The target was a DUF4129 domain-containing protein from Halomonas.

Target sequence: MADILSWTSLAMTGAGLFVGHILGRKQEKDNRNYHALVPIKEKLYAALDNKRDYVGWQAPTEEDIHRAIARLSKKKALKLSPLFSEYIDAQTFCLRTSEYGEPDFTVEQMSRYRQAADDLLKNL

Starting nanobody, numbered sequentially along the chain: QVQLVESGGGLVQAGGSLRLSCAASGYTFSSYRMGWFRQAPGKEREGVAAMTNLFGSLLYADSVKGRFTISRDKGKNTVYLQMDSLKPEDTATYYCAAKDIKAPPGSGLHWGQGTQVTVSS

Backbone model:
Amino acid sequence: MADILSWTSLAMTGAGLFVGHILGRKQEKDNRNYHALVPIKEKLYAALDNKRDYVGWQAPTEEDIHRAIARLSKKKALKLSPLFSEYIDAQTFCLRTSEYGEPDFTVEQMSRYRQAADDLLKNL
Amino acid sequence: QVQLVESGGGLVQAGGSLRLSCAASGYTFSSYRMGWFRQAPGKEREGVAAMTNLFGSLLYADSVKGRFTISRDKGKNTVYLQMDSLKPEDTATYYCAAKDIKAPPGSGLHWGQGTQVTVSS
Repeated sequence: MADILSWTSLAMTGAGLFVGHILGRKQEKDNRNYHALVPIKEKLYAALDNKRDYVGWQAPTEEDIHRAIARLSKKKALKLSPLFSEYIDAQTFCLRTSEYGEPDFTVEQMSRYRQAADDLLKNL
Repeated sequence: QVQLVESGGGLVQAGGSLRLSCAASGYTFSSYRMGWFRQAPGKEREGVAAMTNLFGSLLYADSVKGRFTISRDKGKNTVYLQMDSLKPEDTATYYCAAKDIKAPPGSGLHWGQGTQVTVSS
């Protein structure tokens, strides 16, 4: 009786440590993905809250996106990759000649940008 | 400090071809995204083609897909726009642009002086 309880207790402890290790590894990966994406989320919220007809200074840069992709797990990076690509493509045509100059893009190009930004944000 | 010089513009008949070149100095390709924009008189400047560093993709405006090809020569700091099957609607001043990928979208953008492309019917 005592020896059986001792062995089952050791087995349950070992199973608990193994499950705890697996859950800890999953939580660590989820935390890493979360922290990689926070800067992108913050900048997208700021960009979409901007009621202007141009892409402003608050929007994520291409380097911000490259840096986030490099920190993501492979699975998460592959899932988000098409959305990041479309966002960068849409942003590319929504540039200004200067900080205070006239926009150098069409209304259609700006509409594509807003859609791409919204789609990306919804899937982060 | 970034300088961009376009060349290769001119007069061409509809259906013809031109190749624009953009000689760039004062930067490295890894730090900048390169693109071509155009502006016809009385119209807004519009994006035509760009090179992205993400997954090596190329971007084209719908109006030029299948007719225009952007490329670069990494060894010569030169970006090209091959324009085939030209139409009168393609008549515009064409500008090379370089965007610092670290800069916010509203800054870090450098323009060339432009080269004229005129397509006669």

All structures and outcomes described here were predicted by a model, and none was measured experimentally.

## Design 1: N53L

N53L replaced a polar amide in the binder's CDR2 with a hydrophobic side chain. The starting nanobody, which served as the reference, had no reliable pose, so N53 had no assignable contacts. Predicted affinity decreased. The variant's placement was also uncertain, leaving the loss unexplained.

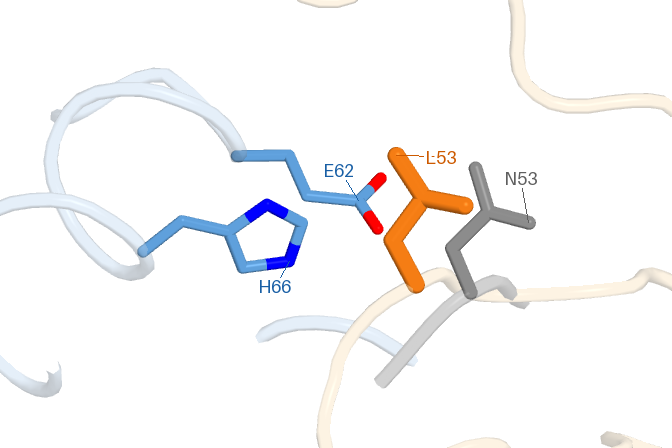
N53L is shown near target E62 and H66, with the old side chain in gray, the new one in orange and target residues in blue. Each close-up shows one of several predicted models, with close polar atoms joined by dashes; the description keeps to bonds found in a majority of the models.

## Design 2: A50G + I101R

A50G removed a methyl group in CDR2, and I101R put a positive charge in CDR3. Neither original residue had known partners. The pair decreased predicted affinity. No dependable pose emerged, and the effects of the two changes could not be separated.

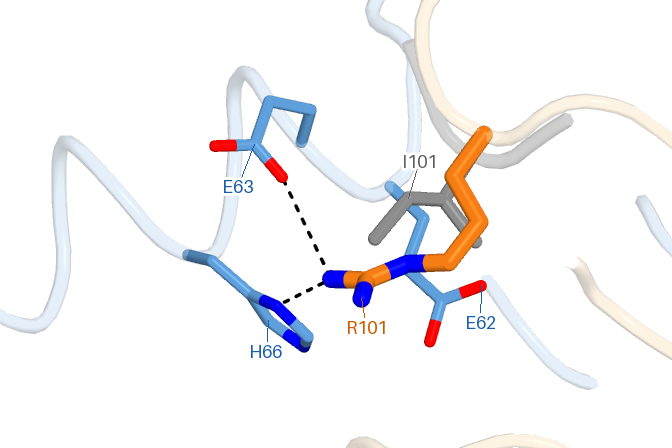
I101R is shown with target E62, E63 and H66.

## Design 3: P104L

P104L exchanged a CDR3 proline, whose contacts were undefined, for leucine. Predicted affinity fell, and the complex remained unresolved. Removing the proline ring may have loosened the loop, although no contacts were available to support this.

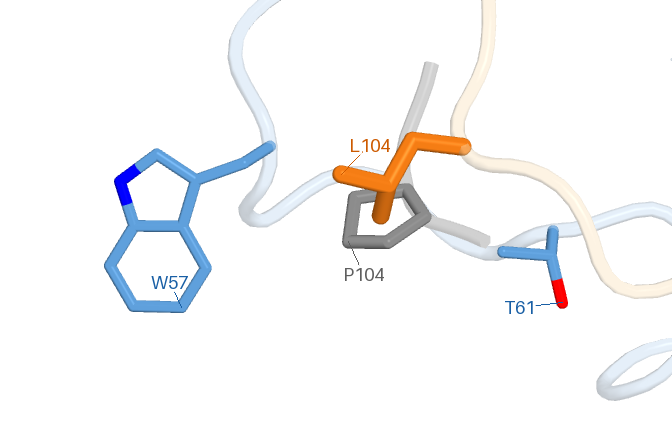
P104L is shown with target W57 and T61.

## Design 4: K99Y

K99Y substituted an aromatic ring for a flexible, charged CDR3 side chain with no established partner. The result was a decrease in predicted affinity. Y99 could not be placed reliably against the target, so the cause was unclear.

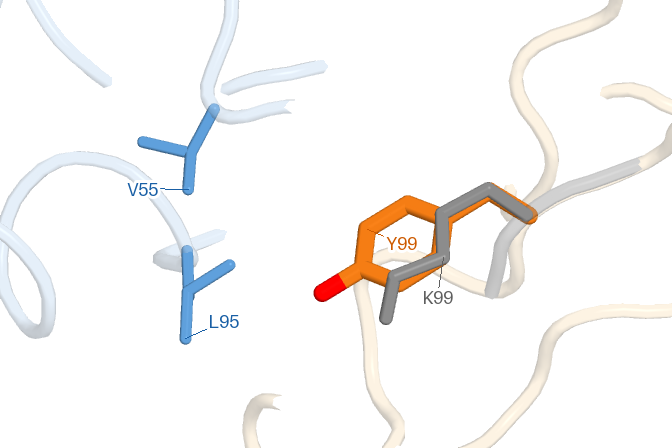
K99Y is shown with target V55 and L95, with the old binder laid onto the new pose.

## Design 5: A50Y + N53Q

A50Y added a large ring to CDR2, while N53Q lengthened a nearby amide. The contacts of both original residues were unknown. Predicted affinity decreased. The pose was again uncertain, and neither change could be singled out as the cause.

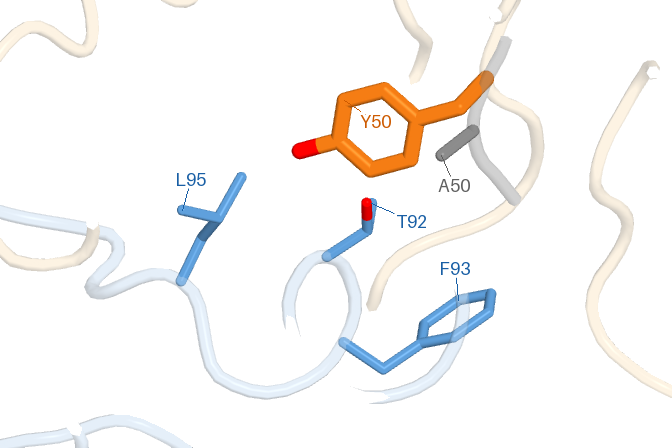
A50Y is shown with target T92, F93 and L95.

## Design 6: A50V + G106D

A50V introduced a branched side chain in CDR2, and G106D an acidic one in CDR3, both at positions without defined contacts. This combination lowered predicted affinity and gave no trustworthy pose. Every substitution of binder A50 had come with a second change, so its own preference remained open.

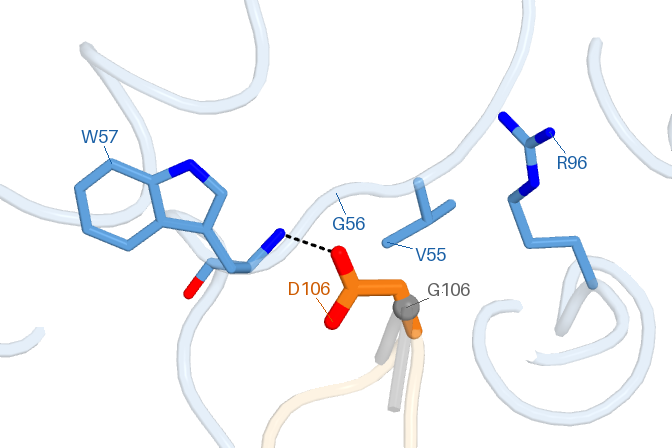
G106D is shown with target V55, G56, W57 and R96.

## Design 7: N53S

N53S shortened the CDR2 side chain, still without known partners in the reference, while keeping it polar. Predicted affinity was essentially unchanged, and the starting nanobody remained the reference. S53 formed a hydrogen bond to target E62. A small polar residue may suit this acidic neighbor better than leucine did, but the bond brought no net advantage over asparagine.

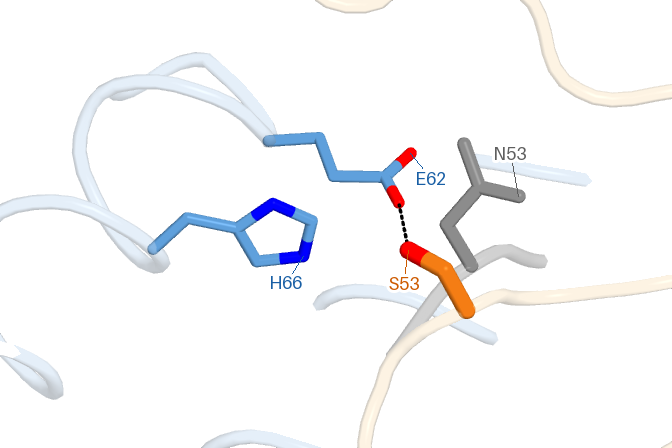
N53S is shown with target E62 and H66.

## Design 8: G106P

G106P replaced a flexible CDR3 glycine, which had no assignable contacts, with a third consecutive proline. Predicted affinity increased, and this design became the reference. The model now gave a credible pose, with P106 resting against T97 and S98 in a target loop. Proline restricts backbone rotation and probably helped hold CDR3 in a shape that fitted this surface.

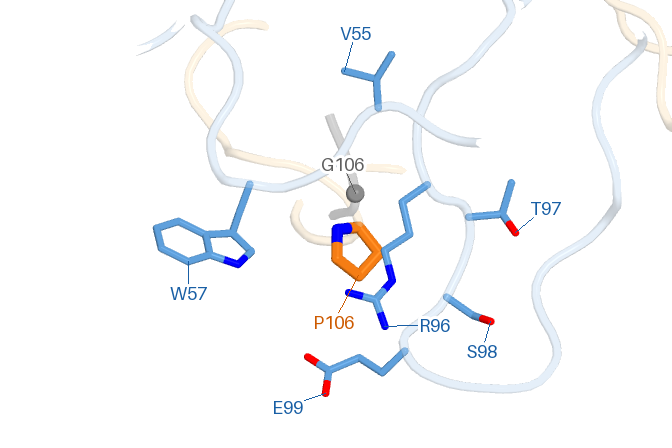
G106P is shown with nearby target residues, including R96, T97, S98 and E99.

## Design 9: P105Y

P105Y placed tyrosine in the middle of the CDR3 proline stretch, where P105 had packed against target L95. Predicted affinity decreased. Y105 reached target V55, G56, L95 and R96 and hydrogen-bonded to the R96 backbone. Binder P106 shifted from target S98 to E99, and binder W111 gained a hydrogen bond to the target T97 backbone. The broader contacts did not explain the decrease, which may instead have reflected lost loop rigidity.

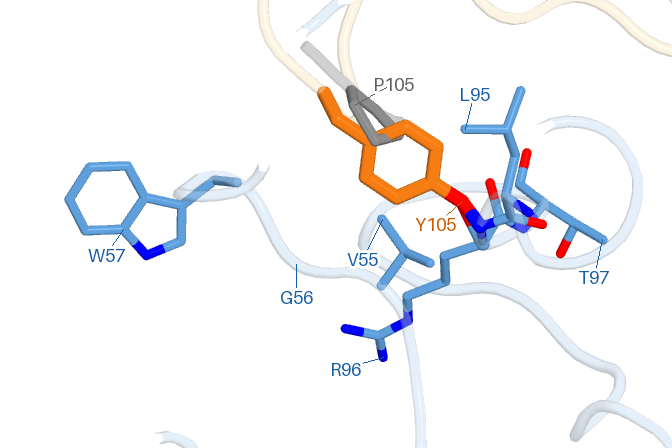
P105Y is shown with nearby target residues, including V55, G56, L95 and R96.

## Design 10: I101L

I101L moved the branch point of a CDR3 side chain. I101 had lain against target E62 and shared a backbone-to-backbone hydrogen bond with target E63. The change decreased predicted affinity, and the pose became uncertain. Because isoleucine branches next to the backbone, it may have supported the local conformation needed for that bond in a way leucine could not.

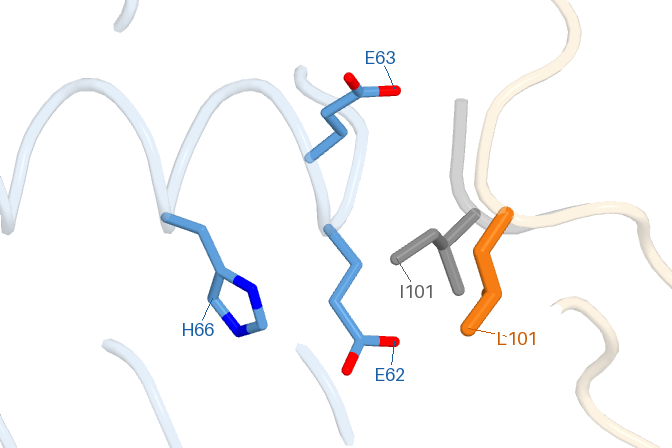
I101L is shown with target E62, E63 and H66.

## Design 11: L54R

L54R introduced a charge in CDR2, where leucine had contacted H66 and I88 on the target's helices. A large decrease in predicted affinity followed, and no reliable pose remained. The likely reason was that a long, charged side chain fitted poorly into a site that favored compact hydrophobic packing.

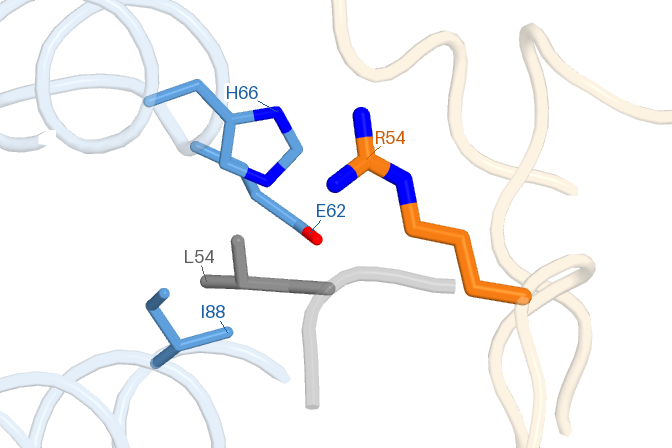
L54R is shown with target E62, H66 and I88, with the variant laid onto the earlier design's pose.

## Design 12: K102F + L109I

Both changes lay in CDR3, where K102 had packed against target E63 and L109 against target T97. Predicted affinity decreased sharply, and the binder could no longer be placed with confidence. Removing a positive charge beside a glutamate was one plausible cause and altered branching at position 109 another, but the design did not distinguish them.

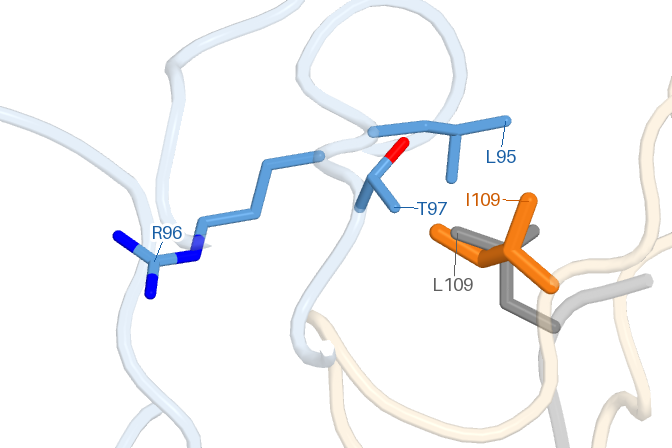
L109I is shown with target L95, R96 and T97.

## Design 13: P106I

P106I exchanged the CDR3 proline that contacted target T97 and S98 for isoleucine. Predicted affinity declined. I106 lay against target G56, W57 and R96 instead, and binder P105 moved from target L95 to A59 and Q91. Framework residue R45 of the binder also lost its backbone hydrogen bond with target D104. This rearrangement suggested that position 106 benefited from proline's backbone constraint more than from hydrophobic bulk.

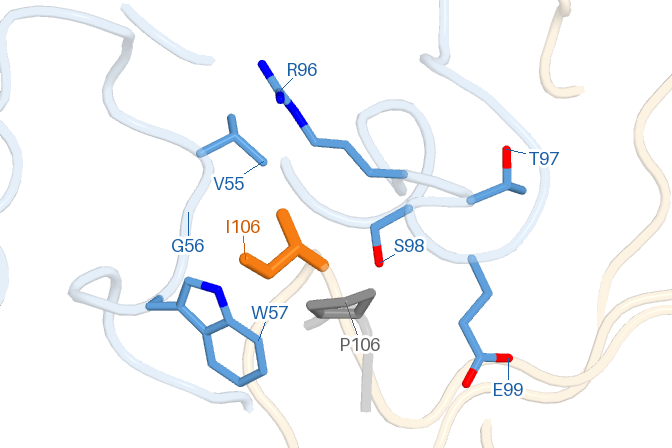
P106I is shown with nearby target residues, including G56, W57, R96, T97 and S98.

## Design 14: A103R

A103R put a long, charged side chain at a CDR3 position that had only grazed target T61. Predicted affinity increased, making G106P + A103R the reference. R103 itself made no persistent contact with the target. Elsewhere, binder R45 gained packing against target F105, and binder L54 against target F84 and S85. The benefit therefore appeared indirect, perhaps arising from a small shift in how the binder sat.

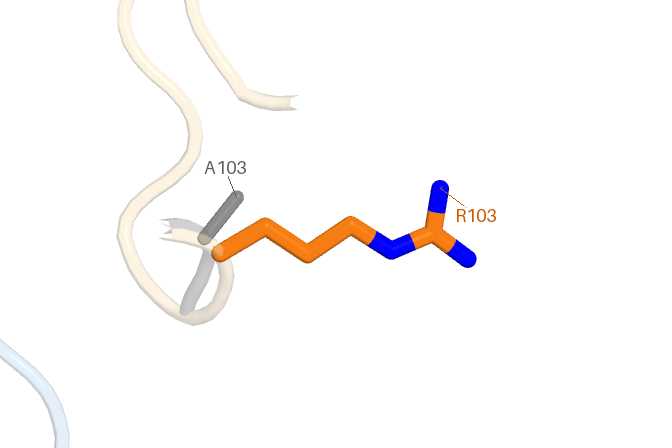
A103R is shown alone, as no target residue was close enough to be drawn.

## Design 15: F55N + I101H

F55N made an aromatic CDR2 residue small and polar, and I101H put an imidazole ring in CDR3. F55 had rested on target S81 and S85, while I101 had packed against target E62 and bonded to the E63 backbone. Together, the changes caused a large decrease in predicted affinity and left the pose unresolved. Both removed hydrophobic side chains from the interface, and either could have been responsible.

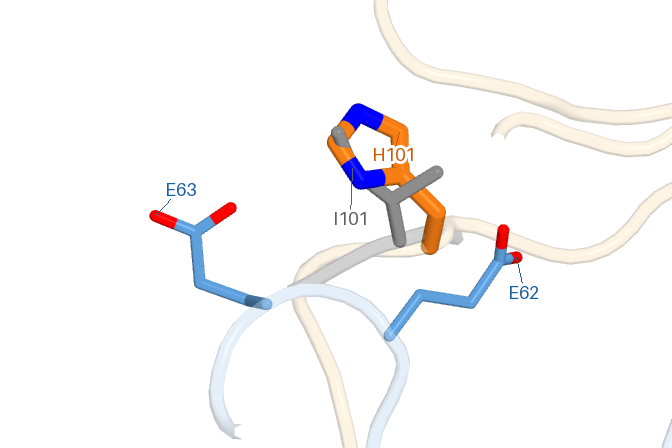
I101H is shown with target E62 and E63.

## Design 16: G108L

G108L added a side chain to a CDR3 glycine that had no consistent target contact. Predicted affinity decreased substantially. L108 reached target L95, but binder R45 lost its packing on target F105, and binder L54 lost target S85. Glycine may have allowed a backbone turn or close approach that leucine obstructed, disturbing distant parts of the interface.

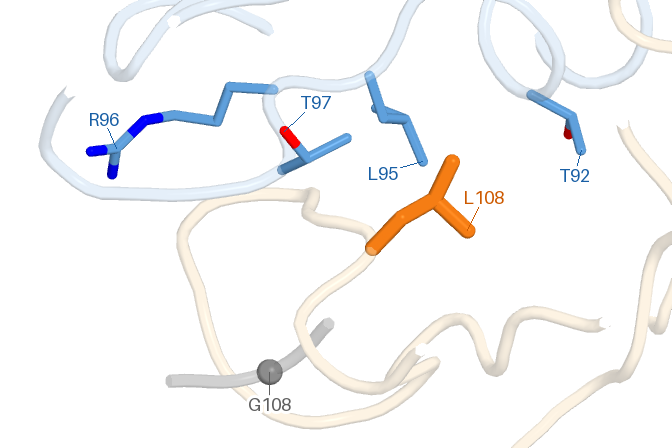
G108L is shown with target T92, L95, R96 and T97, with the old binder laid onto the new pose.

## Design 17: R33S + L59P

R33S shortened a CDR1 residue that had formed a salt bridge with target E62. L59P placed proline in CDR2, where leucine had touched target D89, T92 and F93. Predicted affinity increased greatly, and this design became the reference.

S33 hydrogen-bonded to target E62, and P59 retained contact with target D89 and F93. Binder A50 gained packing on target F93, binder T52 reached target I88, and the binder N53 backbone bonded to target E62. Binder L54 lost target F84 and S85. The smaller side chains may have let CDR2 settle closer to the helices, but neither change was tested alone.

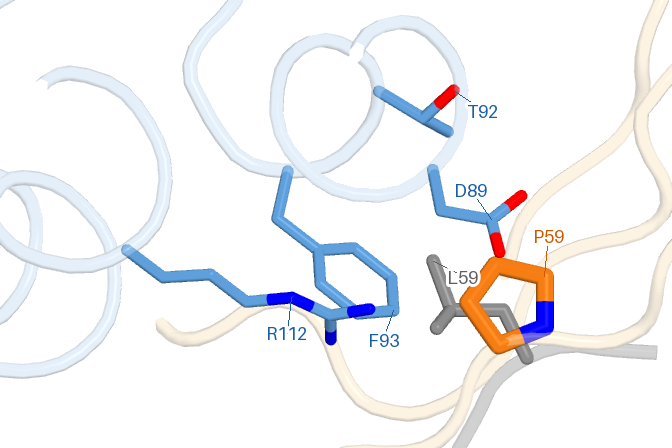
L59P is shown with target D89, T92, F93 and R112.

## Final design and interface preferences

The best design carried R33S + L59P + A103R + G106P. Its predicted affinity was far higher than that of the starting nanobody, and its interface was modelled with confidence.

Final sequence: QVQLVESGGGLVQAGGSLRLSCAASGYTFSSYSMGWFRQAPGKEREGVAAMTNLFGSLPYADSVKGRFTISRDKGKNTVYLQMDSLKPEDTATYYCAAKDIKRPPPSGLHWGQGTQVTVSS

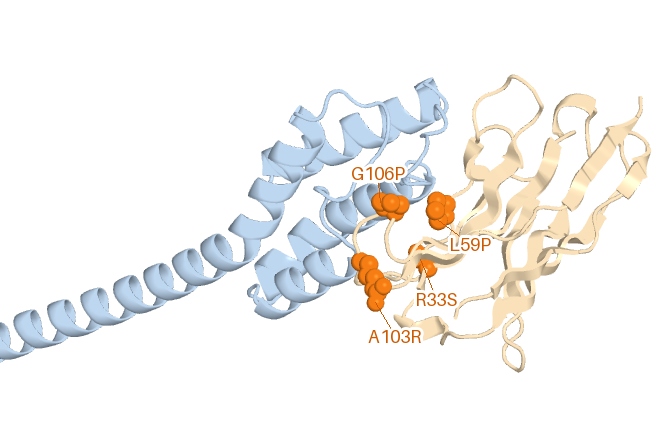
The final complex is shown with the target in pale blue, the binder in pale orange and side chains that differ from the start as orange spheres.

The predictions favored hydrophobic CDR2 residues against the target's helices. Binder L54 covered target I65, H66 and I88, and binder F55 covered target I69, S81, F84, S85 and I88. Binder A50 and P59 met target F93, as did framework F37. Acidic target residues were served by neutral hydrogen-bond donors: binder S33 and the backbones of N53 and L54 engaged target E62, while binder S57 engaged target D89. The salt bridge from binder R33 was dispensable, at least alongside L59P.

In CDR3, the predictions favored isoleucine at 101, beside target E62 and E63, and prolines at 104 to 106, against the target loops around W57 and R96. They also favored glycine at 108 and, despite its lack of steady contact, arginine at 103. Binder framework residues E44 to G47 extended the interface to target D104, F105, T106 and Q109.

The predictions argued against a charge at binder position 54, leucine at 53, 101 or 108, tyrosine at 99, and replacement of the CDR3 prolines. New local contacts were a poor guide to predicted affinity, particularly when they appeared to come at the expense of loop shape or contacts elsewhere.